User: The target is a GP-PDE domain-containing protein: MRGQRQAGEGARRDPHPFLDHPLPIGFAHRGGALEVEENTMAAFAHAVALGFSHVETDVQATRDGVAVIFHDDTLERMTGEPVRVDALDWNELKRRRTRGGNAIPRLDELLAAWPGLFVNLEAKSDAAVAPMTEAIHAAGALRRVCVGSFAARRTAEAVRRLGPGLLWSPGQGGVLRLWLRGWGLPLSLPGFGALQVPPSHHGIPVVTRRFVAAAHAAGVQVHVWTVDDAAEMQRLLALGVDGLMSDRPSLLREVIAGWRR

The starting nanobody, numbered sequentially along its chain, is: QWQLVESGGGLVQAGGSLRLSCTASGFTSRIIFMGWYRQTAGNEREWVAFILRGGMILYADSVKGRFTISRDNAKNTVYLQMNSLKPEDTAVYYCAALDRIRMKMSWGQGTPVTVSS

Here is the predicted structure of the unmutated complex.
């Protein structure tokens, strides 16, 4: 396929449920890492209690192939132990506690705890892709997740395993292709449905009015991470972005409420 | 404000070659990409080839395999080697560059290329 339903094809498509929400969409980054310890069930519960429909999180895999909610390759930052996640079986990892005293969640545990929660999932390793897709399939969660990675091979593999109904966001290559389309290069796009991007990259603006217009012309939403300053949140909303990801979900909620009024 | 100066255009018979050059003056360390557009009468400017700061090169399908873009960073110059020229390549060729600070395209004055059959 040419990679798109073109603007001007006359038939209306049902929007993907992950994207079919009042805009802008707020995401609690790692559950709201500046308010509750990152990537914990307590952080996700906090975001849900604030009224968030969407959270963002990270997926790693244990040695025995269990998908867990964890950002780093090692436990050092979050537990003090210089041990790789993929060097432990789940039975070993489940006994660890973070510095804040929290258990490390399984992905299946997150997906089951709130069956209506929309979850943006970043695959942090190649080994995480298969267990992540298995957890998504087992939970019947295909329509409420978006999968991303900086490595294009991981999202490609996730789409291969779960099928074309999976919503996904590209790595740097797909972002660059979309960004260059804003400057008139008629580059083809892969079949991603959302762009989940920083405001800038090495001093080069990524999220501009031009970028947002190019994304919208391609039928793609723009979600910006990680934005923890209210003035920056408002600036990005004024550019027309469709969502924001923040470690400060309480602040983000207030900014979104004010924007909608 | 910085400038782009093109050269190398002219008249050539079909099947021939031309080499365009574009020299940037001023704040060239801030250029994200440089390249070439072309324009025929009554039409919008059409992208031809770009070279990004990191060396990535992109070509329009209509010129791929016939045109080659290259860069001399010491001279702040990009070149477009145009081989196997066709009458449909007849256009005014514009050098373009994007400044990372201003986030704005800068354009040269254009250099006409005519390919006679």
């Amino acid at each position: 396929m040419r990679g798109q339903r073109q603007a001007g094809e006359g038939a209306r498509r049902d929007p993907h449920p992950f994207l079919d929400h009042p805009l802008p969409i707020g995401f609690a980054h790692r559950g709201g890492a500046l308010e509750v310890e990152e990537n914990t069930m307590a952080a996700f519960a906090h975001a849900v209690a604030l009224g968030f429909s969407h959270v963002e999180t990270d997926v790693q895999a244990t040695r025995d192939g269990v998908a867990v909610i964890f950002h780093d390759d090692t436990l050092e930052r979050m537990t003090g132990e210089p041990v790789r996640v993929d060097a432990l079986d789940w039975n070993e990892l489940k006994r660890r506690r973070t510095r804040g005293g929290n258990a490390i969640p399984r992905l299946d545990e997150l997906l089951a705890a709130w069956p209506g929660l929309f979850v943006n999932l970043e695959a942090k390793s190649d080994a995480a892709v298969a267990p992540m897709t298995e957890a998504i399939h087992a939970a019947g969660a295909l329509r409420r997740v978006c999968v991303g990675s900086f490595a294009a091979r991981r999202t490609a593999e996730a789409v291969r395993r779960l099928g074309p109904g999976l919503l996904w966001s590209p790595g740097q290559g797909g972002v660059l292709r979309l960004w260059l389309r804003g400057w008139g290069l008629p580059l083809s796009l892969p079949g991603f449905g959302a762009l989940q991007v920083p405001p800038s990259h090495h001093g080069i603006p990524v999220v501009t009015r031009r970028f947002v217009a190019a994304a919208h012309a391609a039928g793609v939403q723009v979600h910006v991470w990680t934005v923890d300053d209210a003035a920056e949140m408002q600036r990005l909303l004024a550019l027309g972005v469709d969502g924001l990801m923040s470690d400060r979900p309480s602040l983000l909620r207030e900014v979104i409420a004010g924007w909608r009024r | 404000q910085w400038q782009l100066v093109e050269s190398g255009g002219g008249l050539v018979q079909a099947g021939g070659s031309l080499r365009l050059s574009c020299t940037a003056s001023g704040f060239t360390s801030r250029i994200i990409f440089m390249g070439w557009y072309r324009q025929t009468a009554g039409n919008e400017r059409e992208w031809v080839a770009f070279i990004l700061r990191g060396g990535m090169i992109l070509y329009a399908d209509s010129v791929k395999g016939r045109f080659t873009i290259s860069r001399d960073n010491a001279k702040n110059t990009v070149y477009l080697q145009m081989n196997s020229l066709k009458p449909e390549d007849t256009a005014v060729y514009y050098c373009a560059a994007l400044d990372r600070i201003r986030m704005k395209m800068s354009w040269g004055q254009g250099t006409p290329v005519t390919v006679s059959s």

Model: All structures and mutation effects here are inferred from computational predictions rather than measured.

User: Could F33H cost the binder some of its grip on the target?

Model: Yes, the predicted grip loosens, so F33 stays. This CDR1 residue rests against the target's L180 and W183, a nonpolar patch that probably suits the more polar histidine less well. The variant cannot be placed reliably, so its contacts are unknown.

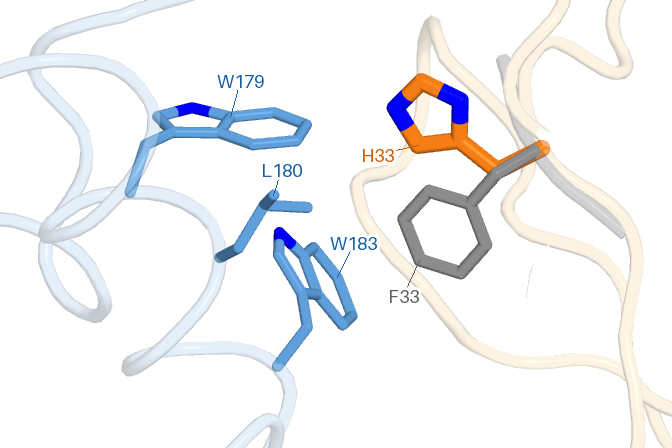
F33H laid onto the earlier design's pose, with the old side chain gray, the new one orange, and target residues W179, L180 and W183 blue. Dashes in these pictures mark polar contacts in a single prediction; the description keeps to bonds found in a majority of the models.

User: Is the L98V variant worse at binding than the starting design?

Model: No, it is predicted to be better, and becomes the best design so far. In CDR3, L98 touches the target's W179 and W183, while the shorter valine keeps only W183. The binder's F33 shifts from target L180 to W179, and its R100 trades a hydrogen bond to the target's H202 backbone for contact with I204. A smaller side chain may let its neighbours settle more comfortably.

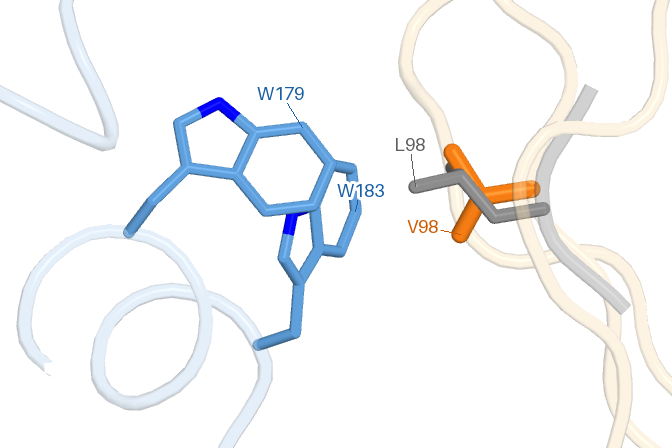
L98V beside target residues W179 and W183.

User: Does adding L52F make the binder hold on more tightly?

Model: Seemingly yes, according to the prediction, and the mutation is carried forward. This CDR2 position exchanges contact with the target's L176 for L180. The larger ring may fit that hydrophobic helix face better.

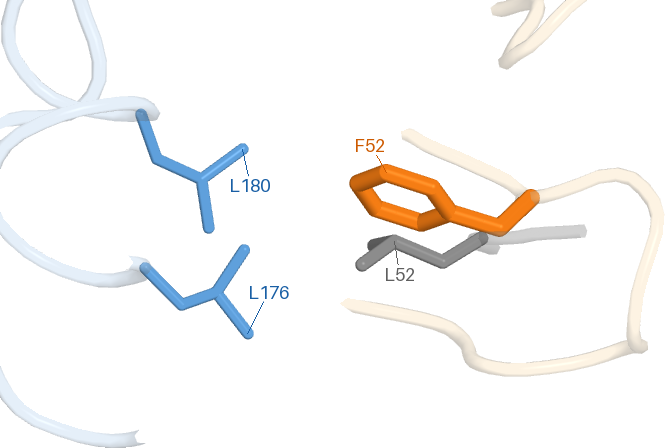
L52F with target residues L176 and L180.

User: What is the expected binding outcome of F50Y?

Model: Probably greatly diminished binding, so it is dropped. F50, in CDR2, lies against the target's L185, and tyrosine reaches L180 as well. Its hydroxyl may be costly to bury beside leucine side chains, which offer no hydrogen bond in return.

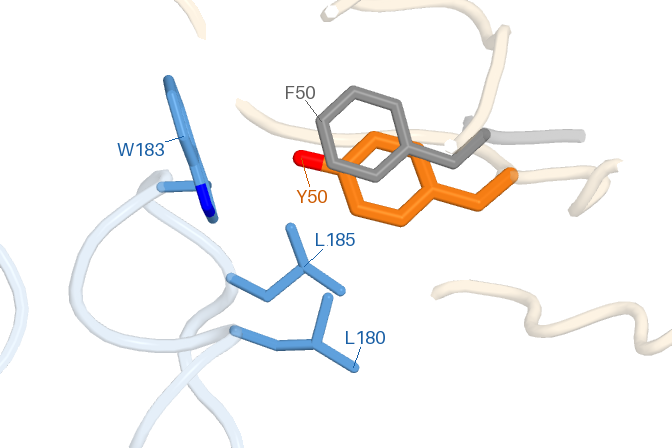
F50Y with target residues L180, W183 and L185.

User: Can you help me understand how F50W affects recognition of the target?

Model: Predicted recognition suffers, and the mutation is not kept. Tryptophan extends the contact from the target's L185 to L180 and W183, but its rigid bulk may be awkward to accommodate.

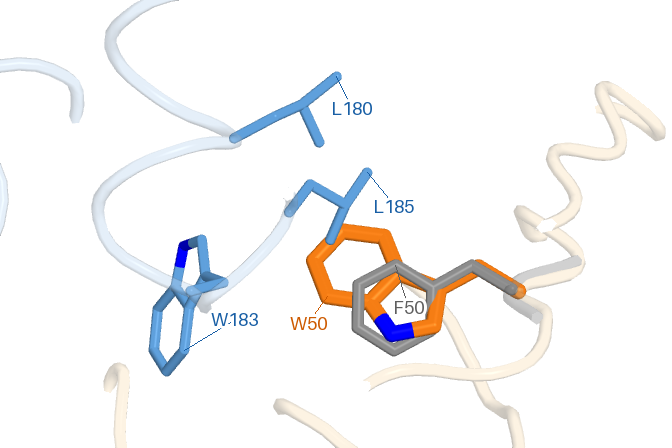
F50W with target residues L180, W183 and L185.

User: Could R100M loosen the binder's grip?

Model: Yes, the modelled grip weakens, so R100 remains. In the best design so far, this CDR3 arginine only grazes the target's G203, I204 and P205, whereas methionine settles against I204. These contacts do not explain the loss.

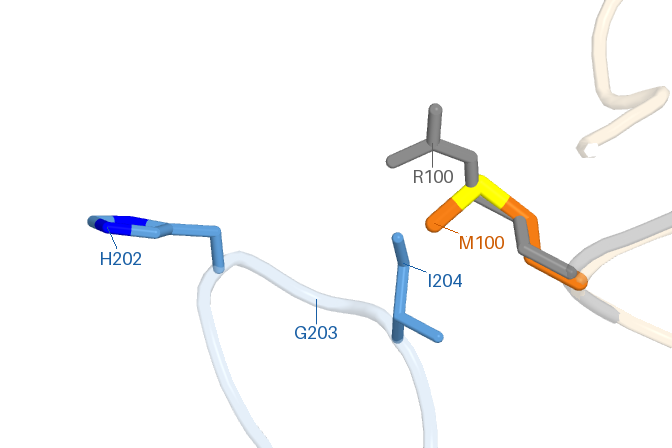
R100M near target residues H202, G203 and I204.

User: Is the F50M variant worse at binding than the best design so far?

Model: No, it is computed to be better, and F50M joins L98V and L52F. Methionine keeps the target's L185 and adds L180, while the binder's F52 gains contact with target W179. Tyrosine and tryptophan also reach L180, so that contact alone cannot account for the gain. A slim, flexible, nonpolar chain plausibly fits here better than any of the rings tried.

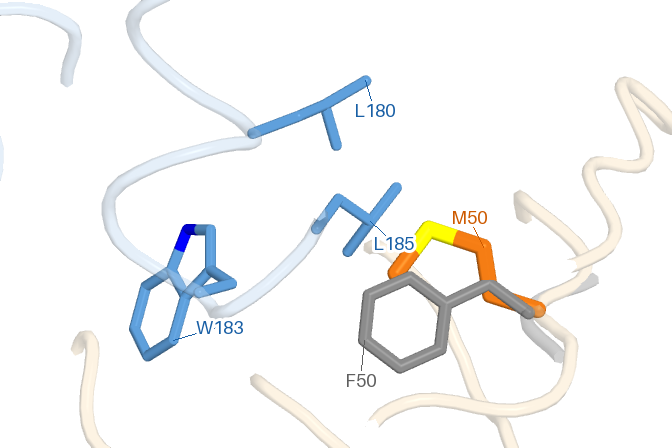
F50M with target residues L180, W183 and L185.

User: Does the I32R variant hold on to the target more tightly?

Model: Seemingly not; its predicted grip is far looser, and I32 stays. This CDR1 isoleucine nestles against the target's W179 and I204, where a long, charged side chain is probably unwelcome. The variant's placement is too uncertain to say what arginine touches.

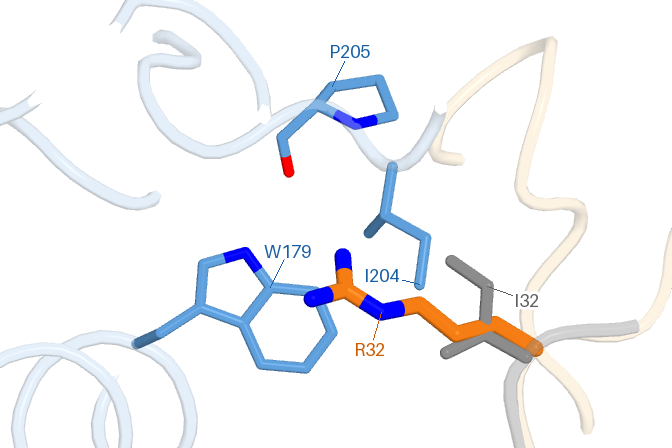
I32R laid onto the earlier design's pose, with target residues W179, I204 and P205.

User: What is F33S expected to do to binding?

Model: Probably weaken it greatly, so F33 is retained. The ring now lies against the target's W179 and W183, whereas serine makes no consistent contact and the binder sits in a different pose. This suggests that the ring helps set the binder's orientation.

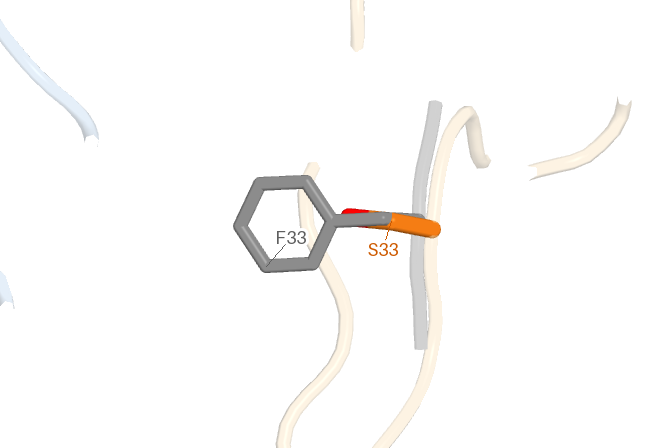
F33S with the old binder laid onto the new pose, and no target residue close enough to be drawn.

User: I wonder how M103I affects recognition of the target.

Model: Recognition suffers in the prediction, so M103 stays. This CDR3 methionine touches the target's W179 and P205. Isoleucine keeps P205 and picks up W183 and T208, but loses W179. Its shorter, branched shape may lack the reach this spot needs.

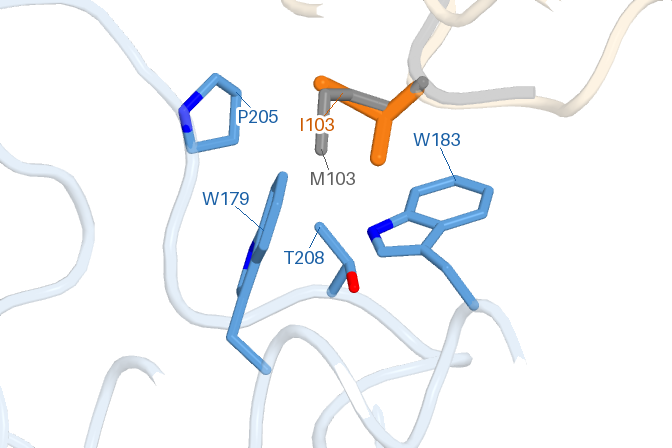
M103I with target residues W179, W183, P205 and T208.

User: Could M103Y cost the binder some grip?

Model: Yes, the computed grip loosens, and the mutation is set aside. Tyrosine keeps the target's W179 and P205, adds W183 and T208, and forms hydrogen bonds to W179 and the P205 backbone. However, the binder's I32 loses its contact with target W179. The ring may be making its contacts at a neighbour's expense.

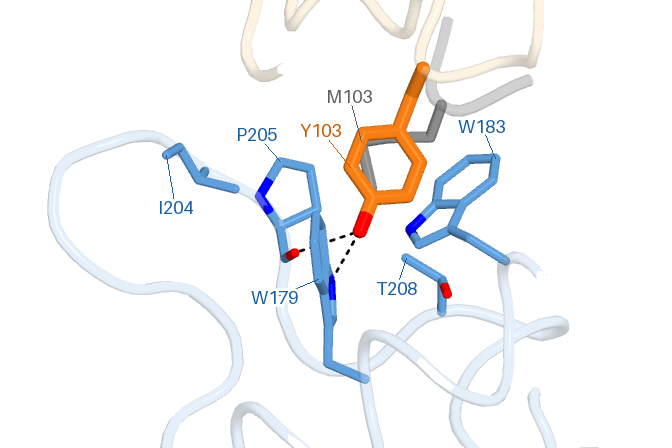
M103Y with target residues W179, W183, I204, P205 and T208.

User: Does the M105Y variant bind less well than the best design so far?

Model: Yes, it is predicted to be far worse, so M105 remains in CDR3. Both side chains lean on the target's W183. Tyrosine adds a hydrogen bond to that residue's backbone, and the binder's F52 gains target L176. The contacts leave so large a drop unexplained.

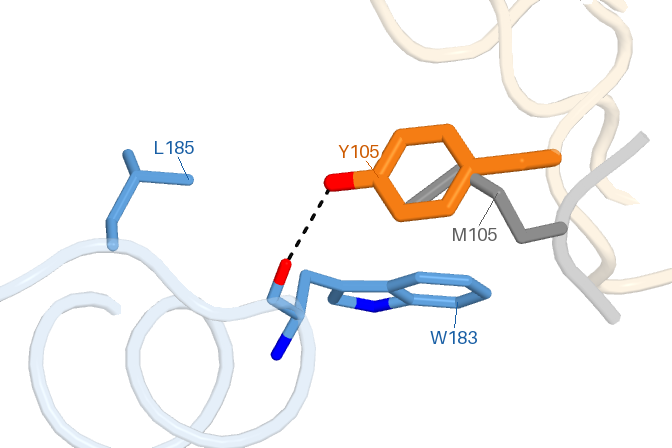
M105Y beside target residues W183 and L185.

User: Does M103S give a tighter hold?

Model: Seemingly not; the modelled hold is much weaker, and methionine again stays. Serine gives up the target's W179 and only brushes W183, P205 and T208, while the binder's F52 also loses W179. Together, the trials at this position suggest a preference for a long, unbranched, nonpolar chain.

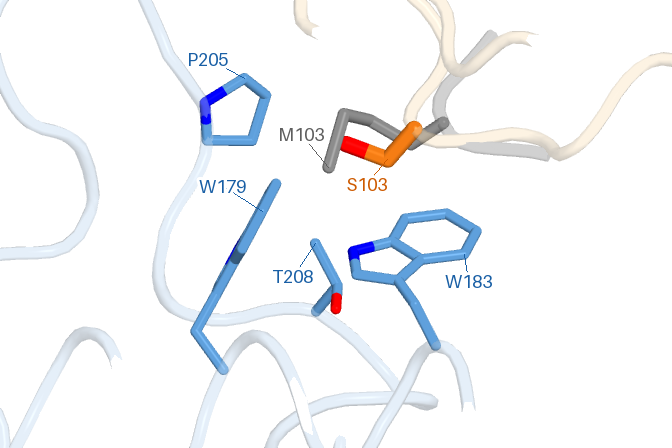
M103S with target residues W179, W183, P205 and T208.

User: What binding outcome is expected from F33W?

Model: Probably about unchanged binding, so the best design so far keeps F33. Tryptophan meets the target's W179 and W183 just as phenylalanine does. Set beside histidine and serine, this suggests that a large hydrophobic ring is what matters, with nothing gained from further size.

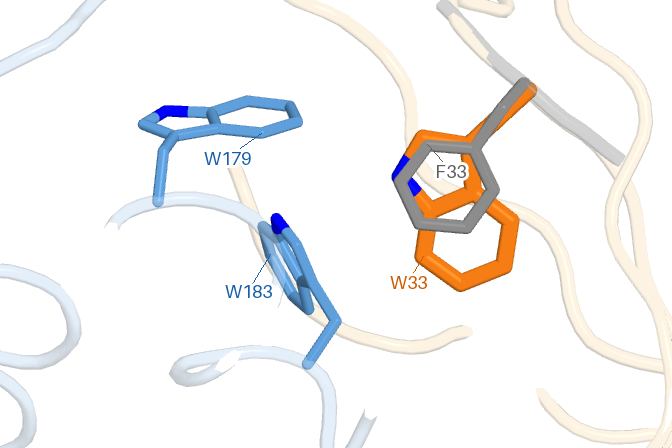
F33W beside target residues W179 and W183.

User: Could you explain the effect of F52V on how well the binder recognises the target?

Model: Predicted recognition suffers badly, so F52 is kept. Phenylalanine spans the target's W179 and L180, whereas valine scarcely reaches L180. The binder's F33 picks up target L180, apparently without compensating. With leucine also ranking below phenylalanine in an earlier design, this position seems to need the ring's reach and breadth.

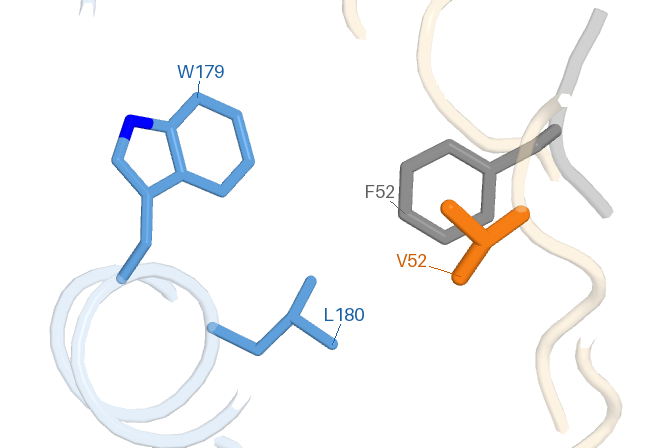
F52V beside target residues W179 and L180.

User: Which design is best overall?

Model: The one carrying F50M, L52F and L98V, which has a confidently modelled interface and is predicted to bind far better than the start: QWQLVESGGGLVQAGGSLRLSCTASGFTSRIIFMGWYRQTAGNEREWVAMIFRGGMILYADSVKGRFTISRDNAKNTVYLQMNSLKPEDTAVYYCAAVDRIRMKMSWGQGTPVTVSS

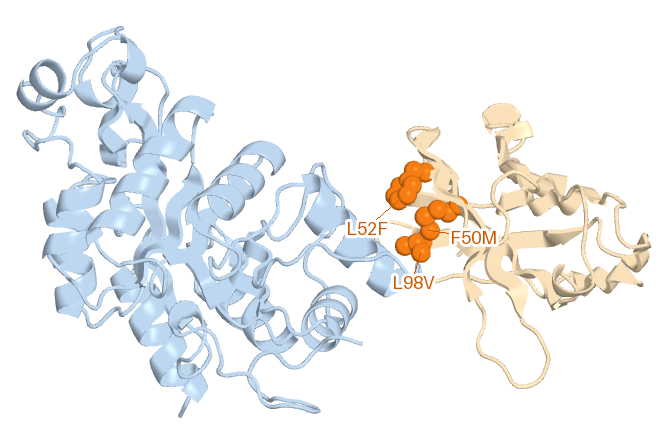
The whole final complex, with the target pale blue, the binder pale orange, and the side chains that differ from the start as orange spheres.

User: What does this target want from a binder?

Model: The predictions favor a closely fitted nonpolar surface over the target's helical W179, L180 and W183 and the nearby loop residues L185, I204 and P205. On the binder, that means large hydrophobic rings at 33 and 52, flexible methionines at 50, 103 and 105, nonpolar isoleucine at 32 and compact valine at 98. Arginine is preferred to methionine at 100, for unclear reasons.

The binder's framework also takes part: Y37 hydrogen-bonds to the target's W183 backbone, and W47 rests on target L185 and P186. In CDR2, M56 covers target L176. No trial tests these positions.

The predictions argue against charge at 32, small or polar replacements at 33, shortening 52 or 103, larger rings at 50, and tyrosine at 103 or 105. They appear to favor fit over sheer contact, since several variants add contacts or hydrogen bonds and are still expected to bind less well.